The starting design is a 120-residue nanobody (VHH) set against an AMP-binding enzyme C-terminal domain-containing protein from Physalacriaceae. All structures and binding outcomes here are computed, and none comes from an experiment.

Target sequence: MNTFDPDRAKLSEEVETIIYTHPGQYVREVVVAGVSAGTSRNRHEKLLRAWIVLSKAGEKAGDPAVVDALRRWTERNLVKSKWLHGGIEVVGEFPESSNGKTLRRVLVDDYERRVGVFLKGKL

Starting nanobody: QVQLQESGGGLVQAGGSLRLSCAASGSTGKIIIMGWYRQAPGKQRELVAHSSIPNINVYADSVKGRFTISRDNAKNTVYLQMNSLKPEDTAVYYCNAQRRKGGRRLEEYWGQGTQVTVSS

In silico complex, binder last:
Amino acid sequence: MNTFDPDRAKLSEEVETIIYTHPGQYVREVVVAGVSAGTSRNRHEKLLRAWIVLSKAGEKAGDPAVVDALRRWTERNLVKSKWLHGGIEVVGEFPESSNGKTLRRVLVDDYERRVGVFLKGKL
Amino acid sequence: QVQLQESGGGLVQAGGSLRLSCAASGSTGKIIIMGWYRQAPGKQRELVAHSSIPNINVYADSVKGRFTISRDNAKNTVYLQMNSLKPEDTAVYYCNAQRRKGGRRLEEYWGQGTQVTVSS
């Protein structure tokens, strides 16, 4: 489900839009995508996760404050099934193709690899 | 490209009202946020209100209850109804539009600004 899916793409765009609308204007760039839960109970479940690049206002507010503010904002303005149960991560920049398009799969694969490596105790 | 045309500013007595309008033209598809910022002399530009699809309106605390933002998507126009105006609302008001450009990044456009002056 981390391949292209029109319904998933619309869900991601909706959540990304809500993140942009926070009155603090903390976010310069955002990507929302589904990630694997990382548990053996139900590996087919996908959790929504956000990656953000901070604006100048977000940098001044600081990562923990921004992440908490955006979690509360999205939970206030979205139904529970659209909440960011996969978390929010601040990044410096997004991976891009040679054409400058954001590589959403790279973000997802990198996260899922890190979670897998961490669970194996190699981190 | 997007051009923003503001109107409705002026001089008004405290307690009065003004309605600002901002019409977007050009490549207006995928505009997801339209709104208003203001900047008083010697101060940083600050958000006043914005309206985003599907239907989220956000206001600065200082204007809640007095200002109302509305949006006419068919005309690509945003309005700011400003009631119970105070001298501290005096500022240049800038229209802002934010459009999706190739994915997750928003492209930001600004109007020229319109002066609002509230006399005591």

Numbering runs sequentially along each chain, without an antibody scheme. The nanobody's CDR1 and CDR2 lie along a target helix bearing Thr17, Ile18 and Thr21, and reach target Pro23 and Trp73. CDR3 covers target Tyr20 and pairs its arginines with target glutamates. Every change is in the binder, and each mutant is built from and compared with the reference, the best design so far.

Q: Ser52 grazes target Thr21, binder Arg104 forms salt bridges with target Glu29 and Glu96, and Arg105 also pairs with that Glu29. What follows from Ser52Arg, Arg104His and Arg105Thr?

A: The mutant is a poorer predicted binder, with no reliable placement on the target. Lost charge pairing may contribute, though the three changes cannot be separated.

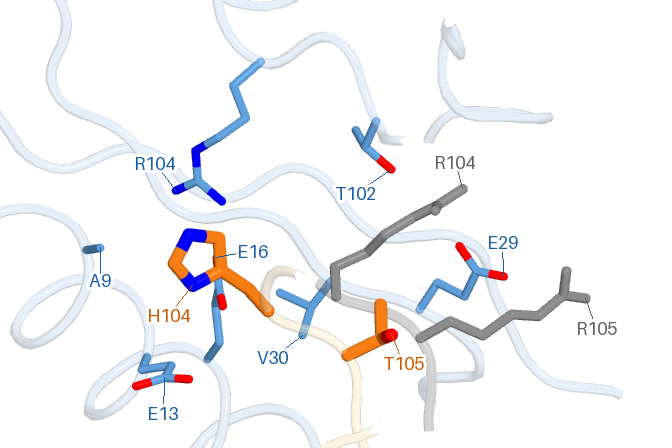
Arg104His and Arg105Thr near target Glu29, Val30 and Thr102, with old side chains gray, new ones orange and target residues blue. Dashes in these pictures mark polar contacts in a single prediction; a bond that most other predictions lack is treated as absent in the text.

Q: Ile33 rests on target Thr21, and Leu106 on target Tyr20. How do Ile33Thr and Leu106Arg fare?

A: They are expected to reduce affinity, and no convincing pose emerges. Both put polar groups at greasy contacts, a plausible cost.

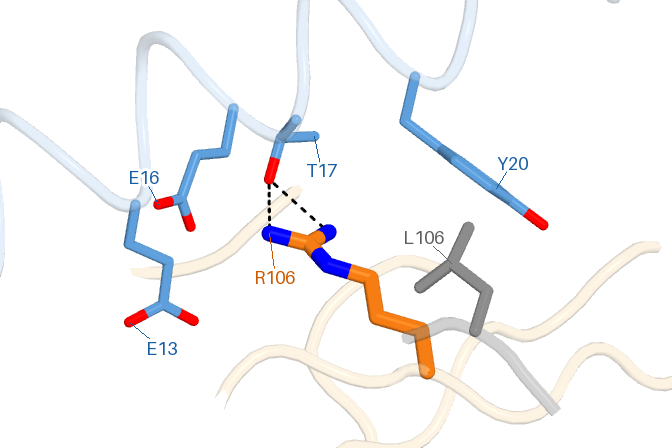
Leu106Arg with target Glu16, Thr17 and Tyr20.

Q: Ile53 brushes target Thr17, Arg100 pairs with target Glu13 and Glu16, and binder Arg104 with target Glu29 and Glu96. What about Ile53Leu, Arg100Gln and Arg104Asn?

A: The modelled interface deteriorates, leaving the pose uncertain. Neutral amides cannot form salt bridges, which may matter at either arginine site.

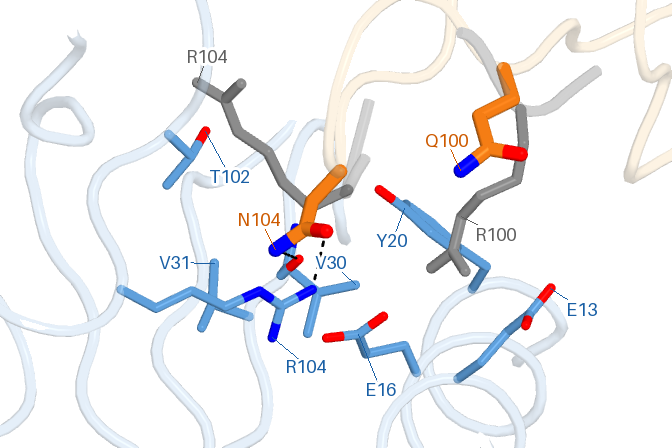
Arg104Asn and Arg100Gln with target Glu13, Glu16, Tyr20 and Val30.

Q: In CDR2, Pro54 makes no lasting contact, while Ile56 lies against target Ile18. What do Pro54Ile and Ile56Val do?

A: This is a far better predicted binder and becomes the reference. Ile54 covers target Ile18 and Thr21, and Val56 takes over target Trp73 from Val58. Ser52 replaces His50 in packing against target Thr21. Together, the changes probably fit the loop more closely to this largely hydrophobic patch.

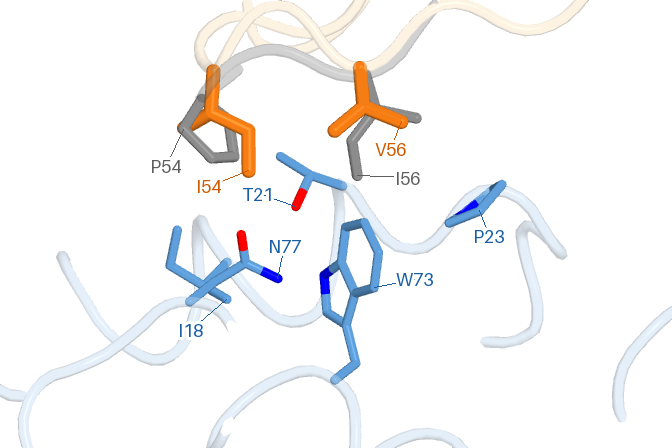
Ile56Val and Pro54Ile with target Ile18, Thr21 and Trp73, the old binder overlaid on the new pose.

Q: Arg100 now pairs with target Glu16 but also sits near the target's own Arg104. What is the effect of Arg100Met?

A: The modelled interface improves, and the change is kept. Met100 lies against target Glu13 and Tyr20, and His50 gains contact with target Gln25. Added packing and relief of like-charge repulsion apparently outweigh the lost salt bridge.

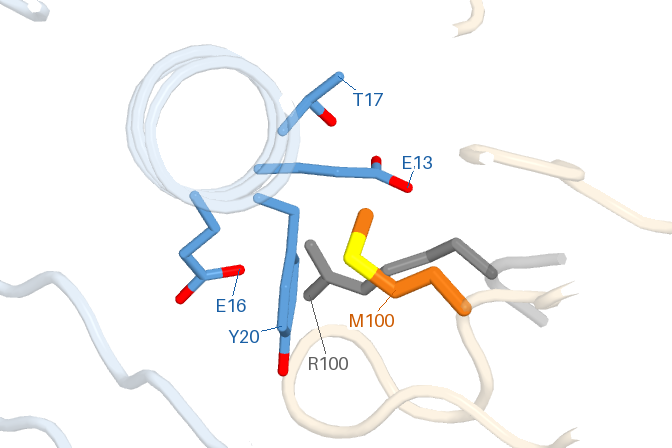
Arg100Met with target Glu13, Glu16 and Tyr20.

Q: Ile32, in CDR1, sits against target Thr17 and Tyr20. How does Ile32Leu compare?

A: It is expected to reduce affinity. Leucine touches the same residues, so the contacts offer no explanation, though isoleucine's shape may fit better.

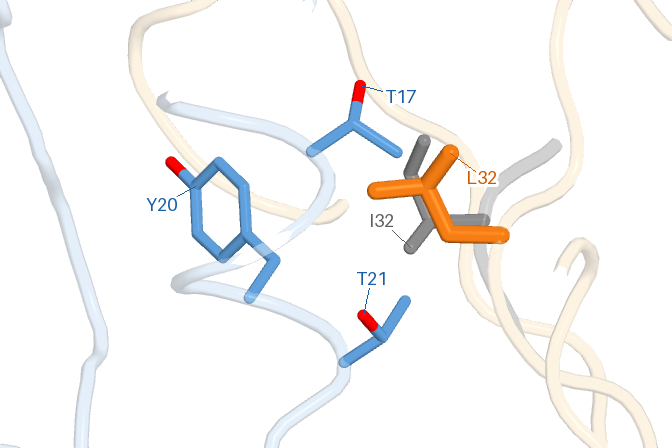
Ile32Leu with target Thr17, Tyr20 and Thr21.

Q: Binder Arg104 now hydrogen-bonds to target Tyr20, Val30 and Thr102 and leans on target Val31. What if Arg104Tyr accompanies Ile32Thr, at the contact with target Thr17 and Tyr20?

A: The result is a much poorer predicted binder without a dependable pose. Threonine offers less nonpolar surface, and a rigid ring may not fit where arginine does. Either could be responsible.

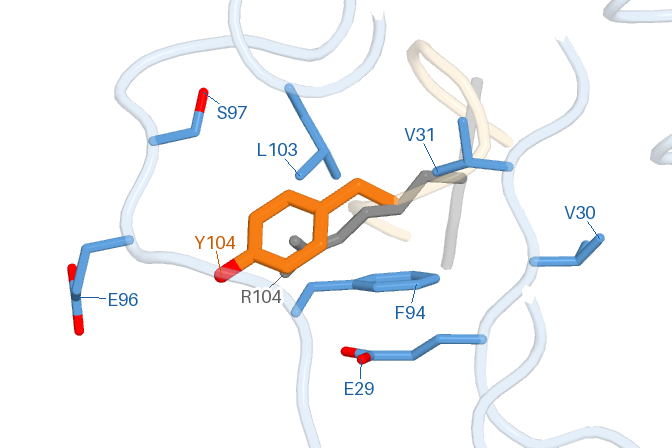
Arg104Tyr with target Glu29, Val31 and Phe94.

Q: Ile33 only skims target Tyr20 and Gln25, and Ile53 target Thr17 and Thr21. What comes of Ile33Tyr and Ile53Val, with Arg104Gln at the site beside target Val31 and Thr102?

A: The modelled interface deteriorates sharply. Tyr33 packs against target Tyr20 and hydrogen-bonds to its backbone, while Val53 remains marginal. Gln104 keeps only its backbone bond to that tyrosine, so the lost arginine contacts may outweigh the gain.

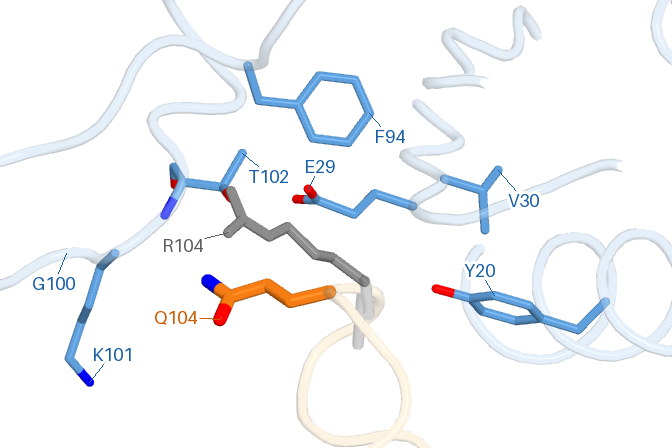
Arg104Gln with target Tyr20, Val30 and Thr102.

Q: Val56 touches target Pro23 and Trp73, Met100 target Glu13 and Tyr20, and binder Arg104 target Val31 and Thr102. How do Val56Ile, Met100His and Arg104Leu perform?

A: They are expected to reduce affinity greatly, and no trustworthy pose is found. Three contact sites change at once, so the cause is unresolved.

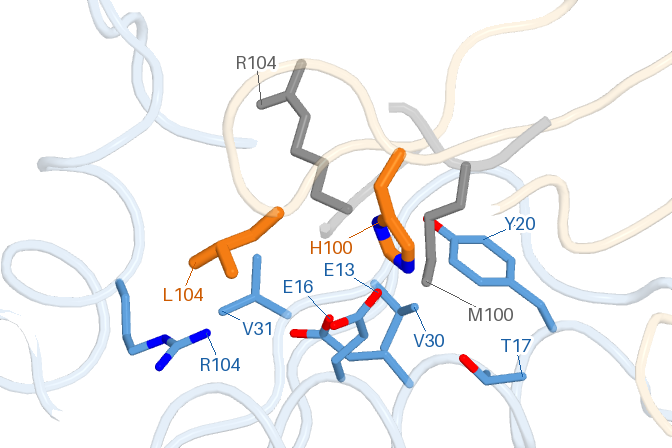
Arg104Leu and Met100His with target Glu13, Tyr20 and Val31.

Q: Leu106 lies against target Tyr20. What does Leu106Ile do?

A: It gives a much poorer predicted binder. Ile106 still meets that tyrosine, but Ile54 loses target Thr21 and Arg105 stops packing on target Glu29. Met100 trades target Glu13 for Glu16, and Ile33 gains target Thr21. Branching nearer the backbone may disturb how the loops sit.

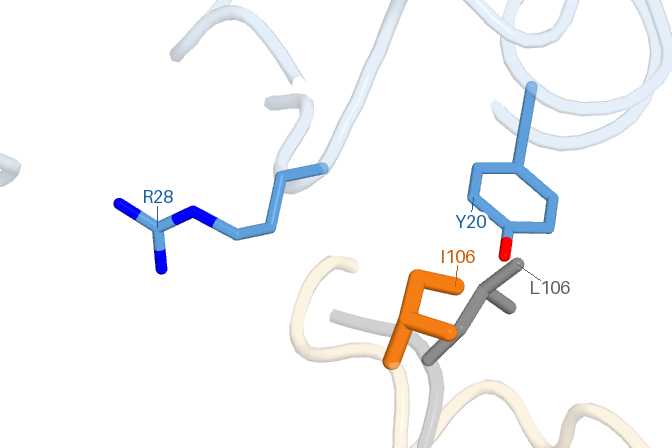
Leu106Ile with target Tyr20 and Arg28.

Q: What happens with Ile32Ser alone, where isoleucine meets target Thr17 and Tyr20?

A: The modelled interface deteriorates severely, and the pose becomes unreliable. A small polar side chain probably cannot supply the packing this position needs.

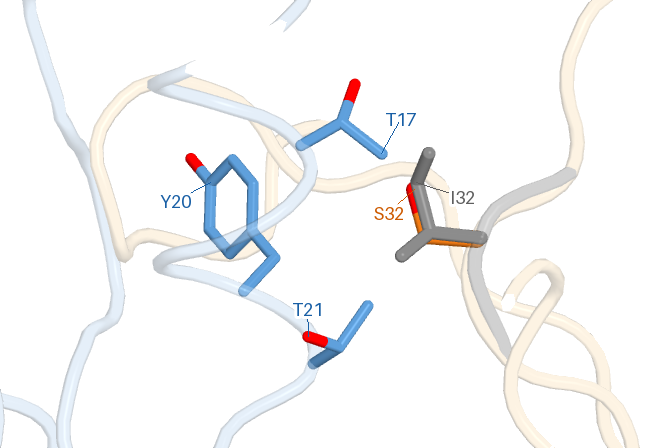
Ile32Ser with target Thr17, Tyr20 and Thr21, overlaid on the reference pose.

Q: Val56 contacts target Pro23 and Trp73, while Gly103 lightly touches target Glu16 and Val30. What about Val56Ala with Gly103Phe?

A: This is a far poorer predicted binder, with no clear placement. Alanine may give up packing, while phenylalanine may crowd or stiffen CDR3.

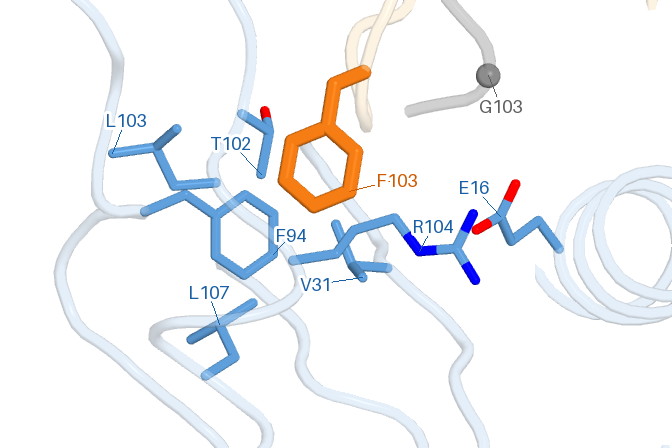
Gly103Phe with target Glu16, Val31 and Phe94, overlaid on the reference pose.

Q: Ile54 covers target Ile18 and Thr21, and binder Arg104 reaches target Val31 and Thr102. What follows from Ile54Thr and Arg104Gly?

A: They are expected to reduce affinity substantially. Thr54 hydrogen-bonds to target Thr21 but loses target Ile18, and Gly104 retains only its backbone bonds to target Tyr20 and Val30. Neighbors make some new contacts with the helix, apparently too little to replace the lost side-chain packing.

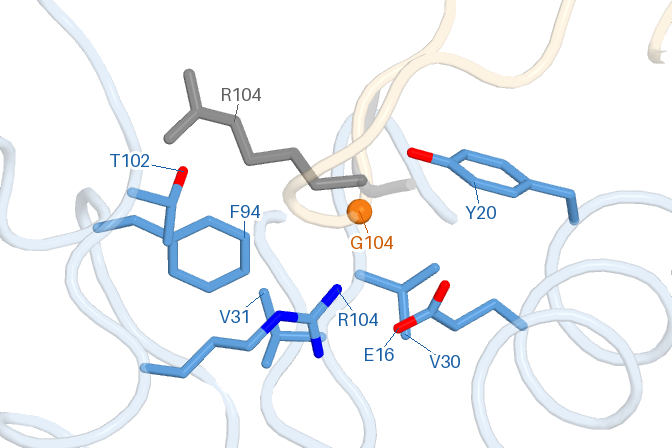
Arg104Gly with target Tyr20, Val30, Val31 and Thr102.

Q: Gln98 grazes target Gln25, Met100 touches target Glu13 and Tyr20, and Lys101 has no stable partner. How do Gln98Lys, Met100Tyr and Lys101Ser fare?

A: They are expected to enhance affinity, and the mutant becomes the reference. Tyr100 lies against target Glu13 and Glu16 and hydrogen-bonds to the latter, while binder Arg104 shifts its packing from target Thr102 to Leu103. Lys98 and Ser101 make no lasting contacts, so tyrosine is the likeliest contributor, although it is not tested alone.

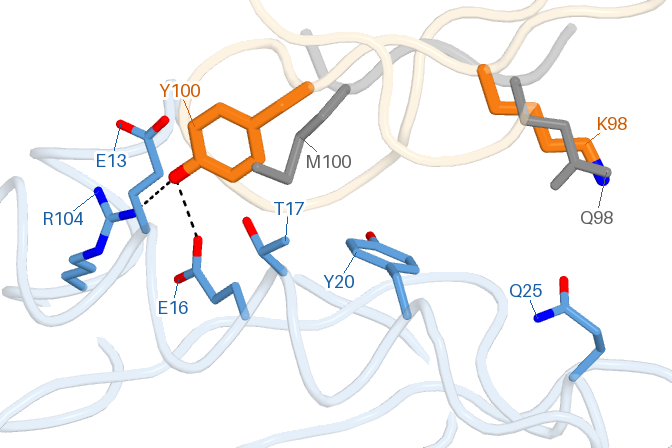
Met100Tyr and Gln98Lys with target Glu13, Glu16 and Gln25.

Q: Ile32 rests on target Thr17 and Ser52 on target Thr21. Binder Arg104 now pairs with target Glu29 and touches target Phe94 and Leu103. What do Ile32Gln, Ser52His and Arg104Leu do?

A: The modelled interface deteriorates greatly, with no credible pose. Added polarity at 32, bulk at 52 or lost charge at 104 could each contribute.

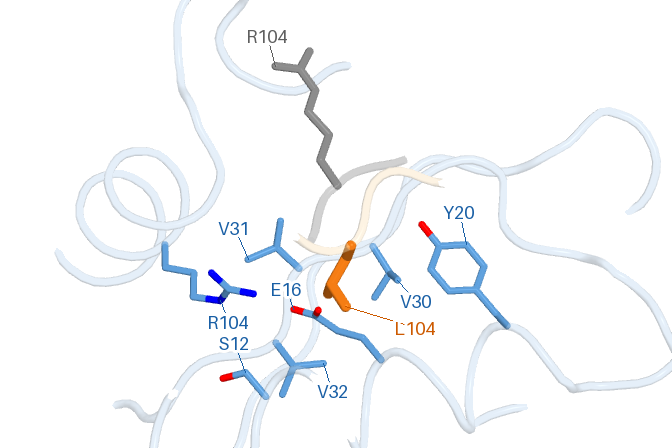
Arg104Leu with target Tyr20, Val30 and Val31, overlaid on the reference pose.

Q: Ile53 skims target Thr17 and Thr21, Tyr100 bonds to target Glu16, and binder Arg104 pairs with target Glu29. What comes of Ile53His, Tyr100His and Arg104Met?

A: The mutant is a much poorer predicted binder, and its pose moves. His53 meets target Thr17, His100 has no stable partner, and Met104 touches target Val31 and Leu103 without arginine's polar bonds. Ser52 and Ile54 stop packing on target Thr21. New contacts from Ile33, Tyr37 and His50 seemingly fail to compensate.

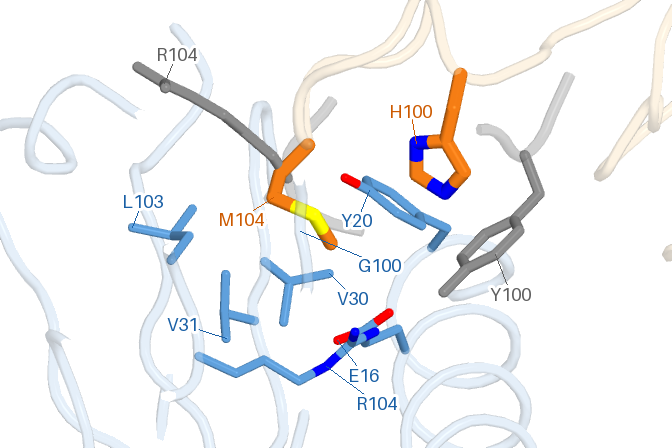
Arg104Met and Tyr100His with target Glu16, Val31 and Leu103.

The best design carries Pro54Ile, Ile56Val, Gln98Lys, Arg100Tyr and Lys101Ser. It is a far better predicted binder than the start, with a confidently modelled interface.

Final nanobody: QVQLQESGGGLVQAGGSLRLSCAASGSTGKIIIMGWYRQAPGKQRELVAHSSIINVNVYADSVKGRFTISRDNAKNTVYLQMNSLKPEDTAVYYCNAKRYSGGRRLEEYWGQGTQVTVSS

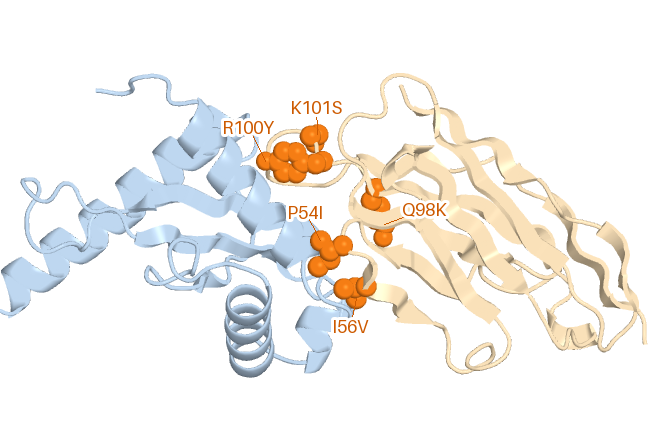
The whole final complex, target pale blue and binder pale orange, with side chains that differ from the start as orange spheres.

The predictions favor nonpolar side chains of particular shapes along this target: binder Ile32 on target Thr17, Ile54 on target Ile18 and Thr21, Val56 on target Pro23 and Trp73, and Leu106 on target Tyr20. At binder position 100, beside both glutamates and an arginine on the target, they favor a large uncharged residue, with tyrosine in the best design.

They also favor keeping binder Arg104, which combines backbone bonds, packing and a salt bridge to target Glu29. Every mutant replacing it fares worse, though always with other changes present. Binder Arg105 shares that glutamate, and Lys30 pairs with target Glu13. The models argue against small or polar residues at binder position 32, and against assuming that leucine and isoleucine are interchangeable at 32 or 106.